Side-chain replacements in a minibinder against a CBS domain protein

The site on this CBS domain protein, from Bacillales incertae sedis, poses a mixed chemical problem. Its helices expose hydrophobic side chains among arginines, lysines and aspartates, so a binder must cover nonpolar surface while accommodating nearby charges. A structure prediction model supplies all the structures and binding outcomes described here, and none is measured.

Target sequence: MQVQEIMAKRVISVKHDDTVRTAAQRMRDHEIGALPVLDAHDRLAGILTDRDIVRRVVAEGKPDTTAVKEVMTPNPVTVSPTDDVRFVAKQMSEKQIRRLPVVDGGRVVGMVAVKDLADHAETLKYTDTVIREVSEDYAEHRQEVH

Starting binder sequence: MTFKEIFEKGQKKLEEAAKKAKSKEEFAEMAKKLIEELAEDFKKEMGVSDGEKLDPNPPDGGPLTPLEQLIVFRLALERVFPFLFEAL

Co-folded model of the target and the binder:
Amino acid sequence: MQVQEIMAKRVISVKHDDTVRTAAQRMRDHEIGALPVLDAHDRLAGILTDRDIVRRVVAEGKPDTTAVKEVMTPNPVTVSPTDDVRFVAKQMSEKQIRRLPVVDGGRVVGMVAVKDLADHAETLKYTDTVIREVSEDYAEHRQEVH
Amino acid sequence: MTFKEIFEKGQKKLEEAAKKAKSKEEFAEMAKKLIEELAEDFKKEMGVSDGEKLDPNPPDGGPLTPLEQLIVFRLALERVFPFLFEAL
């Protein structure tokens, strides 16, 4: 199963010149904790999380007019739309990342989160699929040499 | 012990099961059972409750919760199985 089959295709983002206040308002309004940050050409420039705002703006005494580019994580970890979702799961766990931008040709085409993987967890049990397929093949081709 | 270390131990157990299995069908049944056992062991070690549900709107930028780690751990092991199965 590929990431593009389960990802959120409607991506809420901010521009690198937007204020942290604008970013926080979008996080609140859309009930999301991470925003991809786009440059002037709509290409992925970074990622900003609600934790980044707490730690890098509020805790540092910076104003809410601070530009997103000053406090974002540049060059974020991303995945491809054709990546296997189980590979993405390993990446999320090893890097402790709950949500990843899906990027194709420098453009953000989606977002994938642990919750998206959880919602499809039963269809991602590859062992059950293989066991079923092997049992069906054996029953259909039992005259084959073993 | 890190997630990587726990995952690598689970992968090694799957590799050992592939060597012990006498058929592809037997390996598939062994692997299914082993993955379920490893996930249950992980669940106990991390303190995941049986009725625990994912937070639909968790704080971002922090480490994965024990339940989130269990979900991704199981899926990561499920990716190892087909490589071993096809090699038989």
């Amino acid at each position: 199963m590929q990431v593009q089959e389960i990802m959120a295709k409607r991506v809420i983002s901010v521009k690198h010149d937007d204020t942290v206040r604008t970013a926080a308002q979008r996080m609140r309004d859309h009930e999301i904790g991470a925003l991809p940050v786009l440059d002037a050409h709509d290409r992925l420039a970074g990622i900003l999380t609600d934790r980044d705002i707490v730690r890098r703006v509020v805790a540092e005494g910076k104003p809410d007019t601070t530009a997103v580019k000053e406090v974002m994580t540049p060059n974020p970890v991303t995945v491809s739309p054709t990546d296997d979702v189980r590979f993405v799961a390993k990446q999320m766990s090893e890097k402790q990342i709950r949500r990843l931008p899906v990027v194709d040709g420098g453009r953000v085409v989606g977002m994938v989160a642990v919750k998206d993987l959880a919602d499809h967890a039963e269809t991602l049990k590859y062992t059950d699929t293989v066991i079923r397929e092997v049992s069906e093949d054996y029953a259909e081709h039992r005259q084959e040499v073993h | 012990m890190t997630f990587k270390e726990i995952f690598e131990k689970g992968q090694k157990k799957l590799e050992e099961a592939a060597k012990k299995a006498k058929s592809k069908e037997e390996f598939a049944e062994m692997a299914k059972k082993l993955i379920e056992e490893l996930a249950e062991d992980f669940k106990k070690e991390m303190g995941v409750s049986d009725g625990e549900k994912l937070d639909p709107n968790p704080p971002d930028g922090g480490p994965l919760t024990p339940l989130e780690q269990l979900i991704v751990f199981r899926l990561a092991l499920e990716r190892v199985f087909p490589f071993l199965f096809e090699a038989l």

The 88-residue binder meets the target through three helices and a loop. Each variant carries one replacement in the binder and is compared with the parent, the best design at that point.

1. Variant p.Leu75Gly removes a helix 3 side chain that rests against target Arg86, Ala89, Leu117 and Leu124. It ranks worse and is set aside. The model cannot place it with confidence, perhaps because this parent depends on the leucine's hydrophobic contacts or its support of the helix.

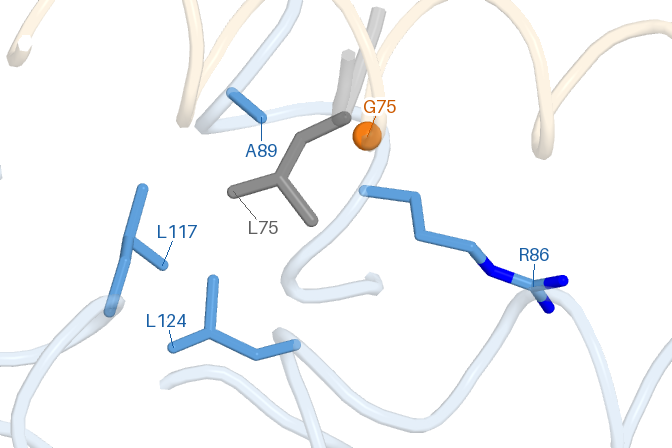
Close-up of p.Leu75Gly with target Arg86, Ala89, Leu117 and Leu124, showing the old side chain in gray, the new residue in orange and target residues in blue. In every panel, a dashed line is a polar contact in that particular model; some don't hold up in repeat predictions, and the text doesn't count them.

2. Binder Arg79, in helix 3, lies against target Arg86 and Phe87. With p.Arg79Tyr, predicted affinity rises, and the variant becomes the parent. Tyrosine keeps both contacts and adds target Asp84. Its ring probably suits this surface while avoiding a positive charge beside target Arg86.

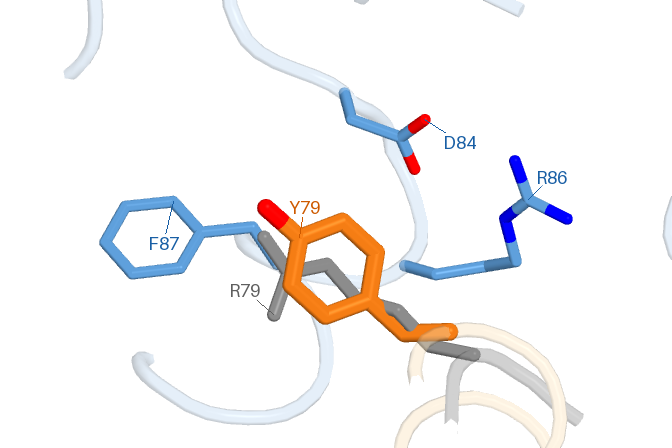
Replacement p.Arg79Tyr with target Asp84, Arg86 and Phe87.

3. Replacement p.Tyr79Asp exchanges the ring touching target Asp84, Arg86 and Phe87 for a short acid. The variant is predicted to bind far worse, and tyrosine stays. No reliable binding arrangement emerges. Aspartate plausibly lacks the reach of arginine or tyrosine and may be repelled by target Asp84.

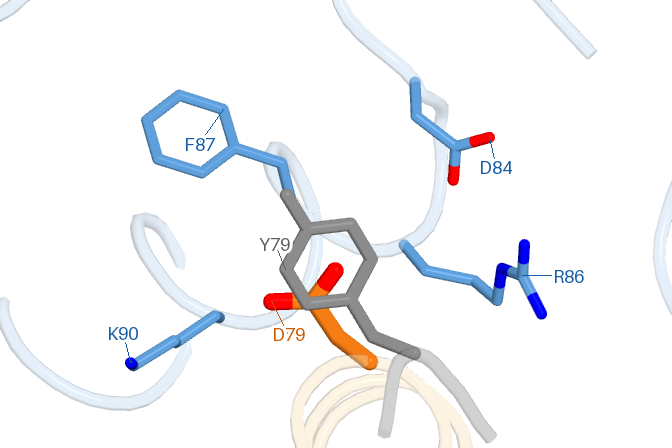
Replacement p.Tyr79Asp with target Asp84, Arg86, Phe87 and Lys90.

4. Binder Glu86, near the end of helix 3, only grazes target Tyr126 and His146. Reversing its charge with p.Glu86Lys leaves predicted affinity about level, and the parent stands. Lysine meets target Asp137, while helices 1 and 2 gain some contacts and lose others, changes that may offset one another.

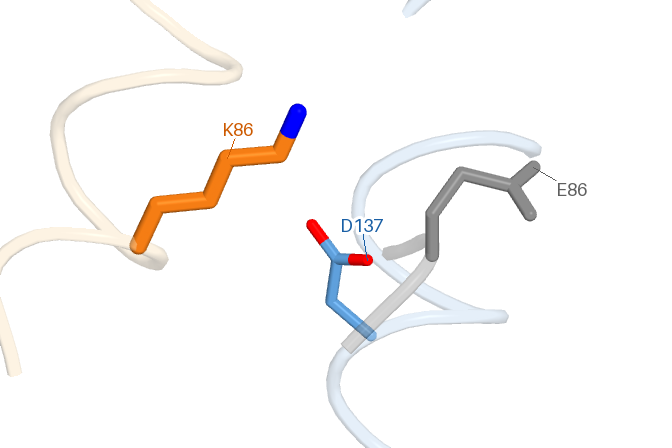
Replacement p.Glu86Lys with target Asp137, the old binder overlaid on the new pose.

5. In p.Phe7Leu, leucine replaces a helix 1 ring that leans on target Lys90. The modelled interface deteriorates, so phenylalanine is retained. Leucine makes no lasting target contact, the binder shifts, and the salt bridge from binder Lys32 to target Asp128 disappears. The larger ring may help hold the helices in position.

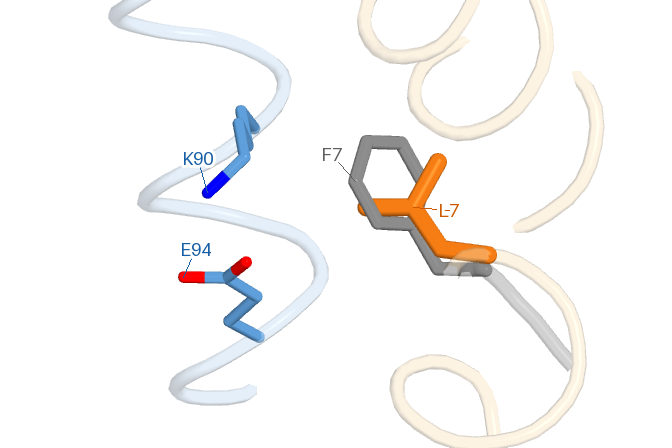
Replacement p.Phe7Leu with target Lys90 and Glu94.

6. Binder Ile35, in helix 2, makes only marginal contact with target Thr127. Variant p.Ile35Tyr ranks worse and is dropped. Its placement on the target is uncertain, but a bulky ring with a polar tip may fit poorly in space occupied by an aliphatic side chain.

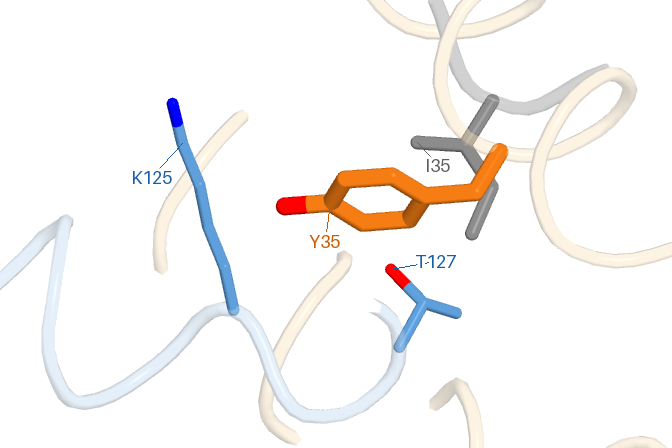
Replacement p.Ile35Tyr with target Lys125 and Thr127, the variant overlaid on the earlier design's pose.

7. Replacement p.Pro82Met alters a helix 3 residue that sits against target Tyr126. The modelled interface improves, and methionine is carried forward. It touches target Asp84 as well as Tyr126, and binder Glu86 gains a hydrogen bond to Tyr126. Longer reach may help, as may restoring the backbone hydrogen-bond donor that proline lacks.

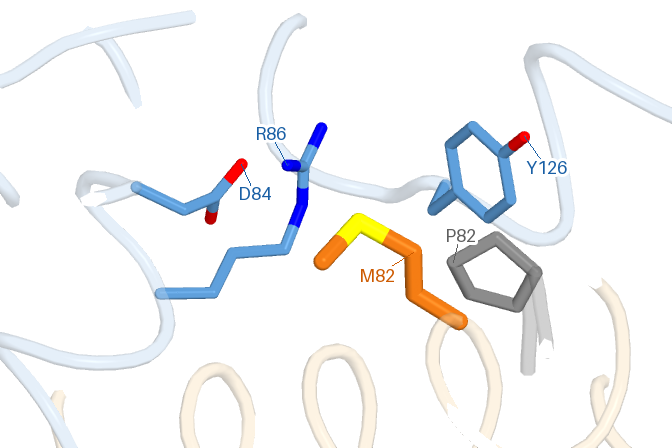
Replacement p.Pro82Met with target Asp84, Arg86 and Tyr126.

8. Variant p.Phe3Tyr adds a hydroxyl to the helix 1 ring that contacts target Ser93. It is predicted to bind better and becomes the parent. Tyrosine preserves that contact, forms a hydrogen bond with Ser93 and reaches target Gln96. The hydroxyl appears well matched to this polar patch.

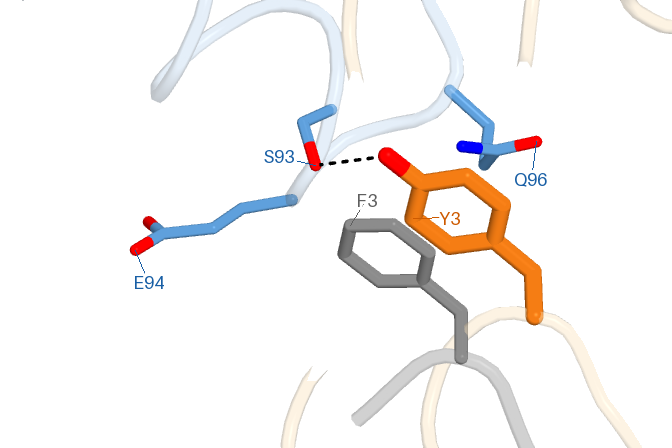
Replacement p.Phe3Tyr with target Ser93, Glu94 and Gln96.

9. Binder Glu68, in helix 3, touches target Val114 and forms a salt bridge with target Arg98. Under p.Glu68Gln, predicted affinity falls, so glutamate remains. Glutamine keeps the Val114 contact but loses Arg98, as does binder Pro58. Because the two side chains are similar in size, the missing charge is the likely cause.

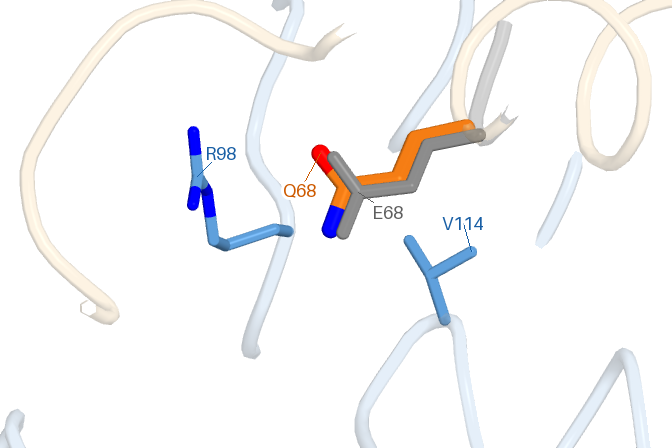
Replacement p.Glu68Gln with target Arg98 and Val114.

10. Replacement p.Ala76Val enlarges a helix 3 residue lying against target Lys90. The variant ranks far worse and is discarded. Valine adds target Ala89, but contacts from binder Tyr3 to target Gln96 and from binder Val72 to target Met92 are lost. The branched side chain probably crowds a close approach between helices.

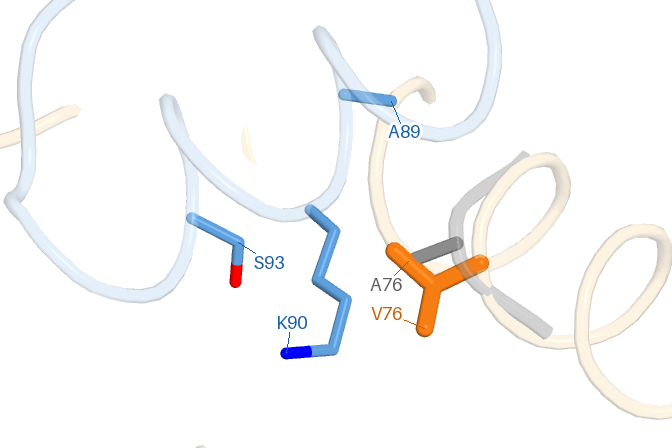
Replacement p.Ala76Val with target Ala89, Lys90 and Ser93.

11. Variant p.Ile35Leu moves the branch point of the side chain that brushes target Thr127. Predicted affinity rises, and leucine enters the parent. It too scarcely reaches Thr127, so direct contacts do not explain the gain. Leucine may favor the helix or fit within the binder better than isoleucine or tyrosine.

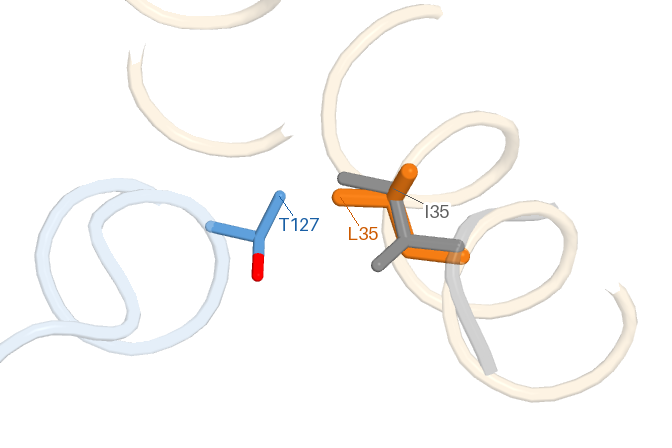
Replacement p.Ile35Leu with target Thr127.

12. Binder Glu86 now forms a hydrogen bond with target Tyr126. Variant p.Glu86His ranks about the same and is not adopted. Histidine preserves the bond and also lies against the tyrosine. Together with the lysine result, this suggests little preference for a particular charge here.

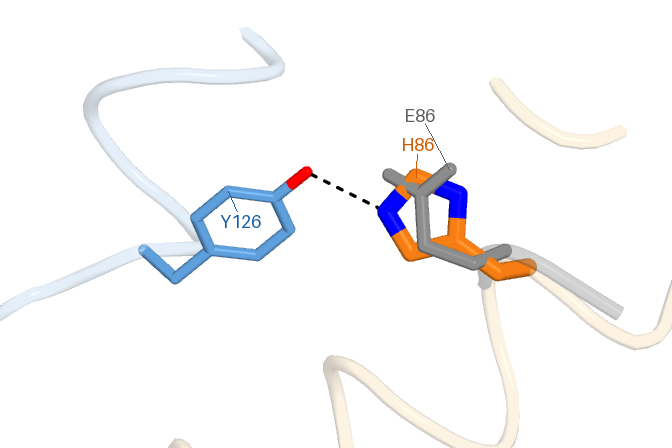
Replacement p.Glu86His with target Tyr126.

13. Replacement p.Leu75Gly recurs in the present parent, where leucine contacts target Leu117 and Leu124. Predicted affinity is essentially unchanged, and leucine stays. Glycine only skims target Arg86, Ala89 and Leu124. The replacements adopted since variant 1 may hold the binder well enough to make this side chain less important.

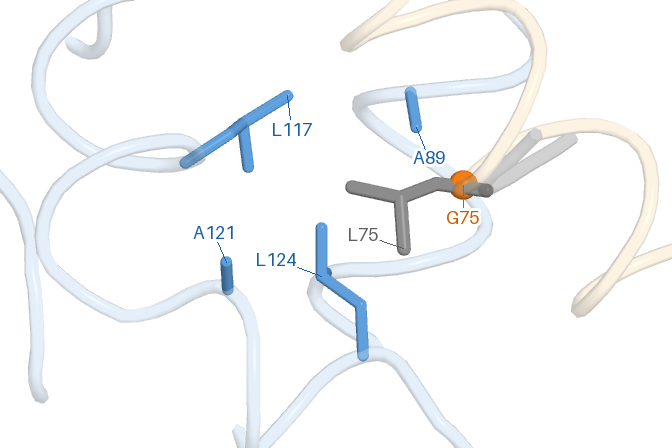
Replacement p.Leu75Gly with target Ala89, Leu117, Ala121 and Leu124.

14. Binder Ile71, in helix 3, rests on target Val114 and Ala118. With p.Ile71Met, the modelled interface deteriorates sharply, and the parent is kept. Methionine retains only Ala118, and binder Glu78 loses its packing against target Thr127. Compact, branched isoleucine seems to fit this hydrophobic patch better than a flexible chain.

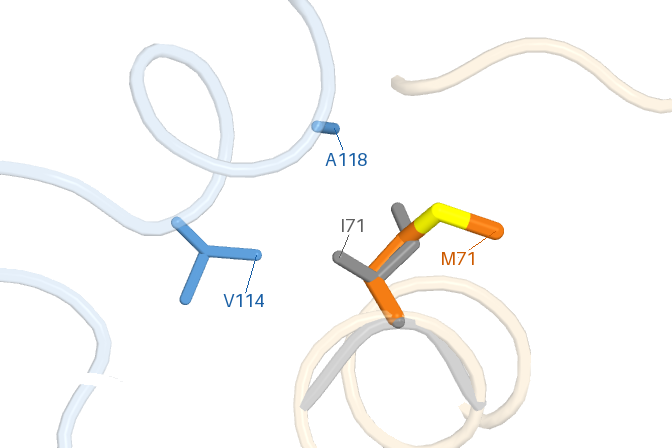
Replacement p.Ile71Met with target Val114 and Ala118.

15. Variant p.Tyr3Phe removes the hydroxyl from a residue that is hydrogen-bonded to target Ser93 and touches target Gln96. It is predicted to bind far worse, so tyrosine remains. Phenylalanine still meets Ser93 but loses the bond and the Gln96 contact. This reversal of variant 8 supports a role for the hydroxyl.

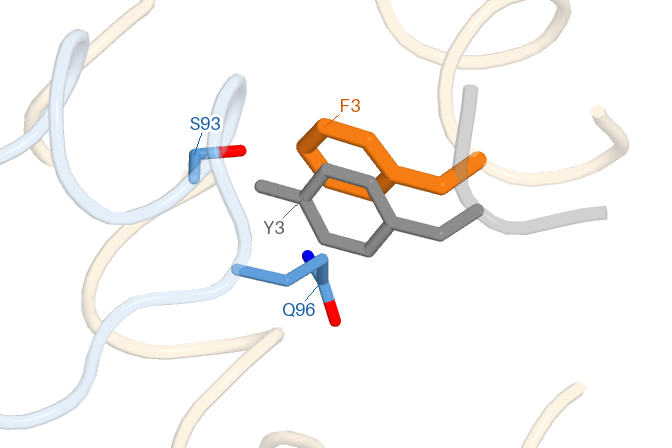
Replacement p.Tyr3Phe with target Ser93 and Gln96.

16. Replacement p.Glu29Trp puts a large ring where a helix 2 glutamate touches target Ile131. The ranking hardly moves, and glutamate is retained. Tryptophan contacts the same isoleucine and finds no new partner, suggesting that much of its extra surface goes unused.

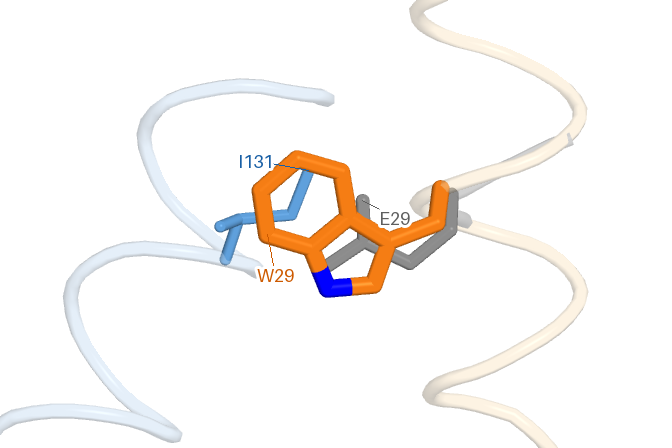
Replacement p.Glu29Trp with target Ile131.

17. Binder Leu64, in the loop before helix 3, lies against target Gln96 and Arg98. With p.Leu64Glu, predicted affinity falls steeply, and the variant is rejected. Glutamate touches Arg98 without forming a salt bridge and loses Gln96, while binder Tyr3, Leu54 and Pro58 each lose a target contact. Nonpolar bulk here probably helps seat the loop.

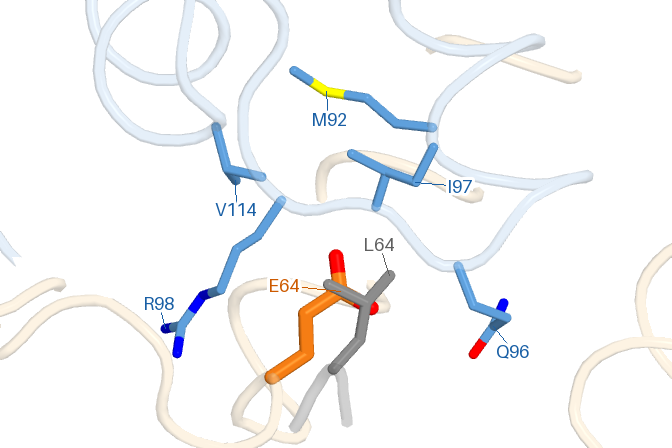
Replacement p.Leu64Glu with target Met92, Gln96, Ile97, Arg98 and Val114.

The best design overall is variant 11, which combines p.Phe3Tyr, p.Ile35Leu, p.Arg79Tyr and p.Pro82Met. It ranks far better than the starting binder, and its interface is predicted with confidence.

Final binder sequence: MTYKEIFEKGQKKLEEAAKKAKSKEEFAEMAKKLLEELAEDFKKEMGVSDGEKLDPNPPDGGPLTPLEQLIVFRLALEYVFMFLFEAL

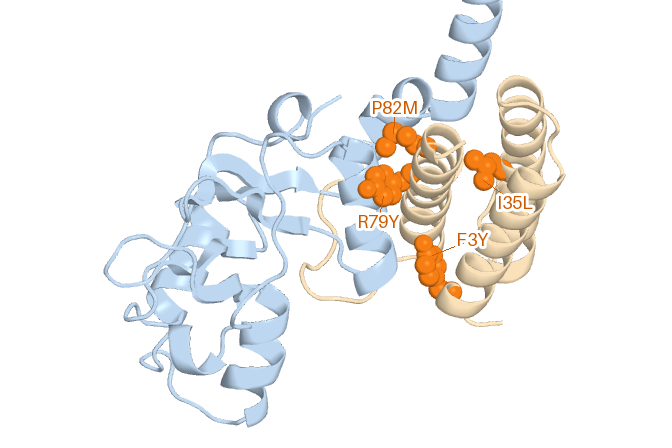
The whole final complex, with the target in pale blue, the binder in pale orange and side chains that differ from the start as orange spheres.

Against this target, the predictions favor a closely fitted helix 3. It carries an acid at binder position 68 for target Arg98, isoleucine at 71 over target Val114 and Ala118, and small alanine at 76 beside target Lys90. Further along, tyrosine is preferred at binder position 79 against target Arg86 and Phe87, and methionine at 82 against target Tyr126. Outside this helix, the predictions favor tyrosine at 3 for target Ser93 and Gln96, phenylalanine at 7, and leucine at 35 and 64. Binder Asp60 and Glu78 make polar contacts with target Arg99 and Thr127, respectively, but their contributions are untested.

Binder positions 29 and 86 tolerate the replacements tried, while the value of Leu75 depends on the parent. The predictions argue against acids at binder positions 64 and 79, loss of the charge at 68 or the hydroxyl at 3, a flexible chain at 71, and added bulk at 35 or 76.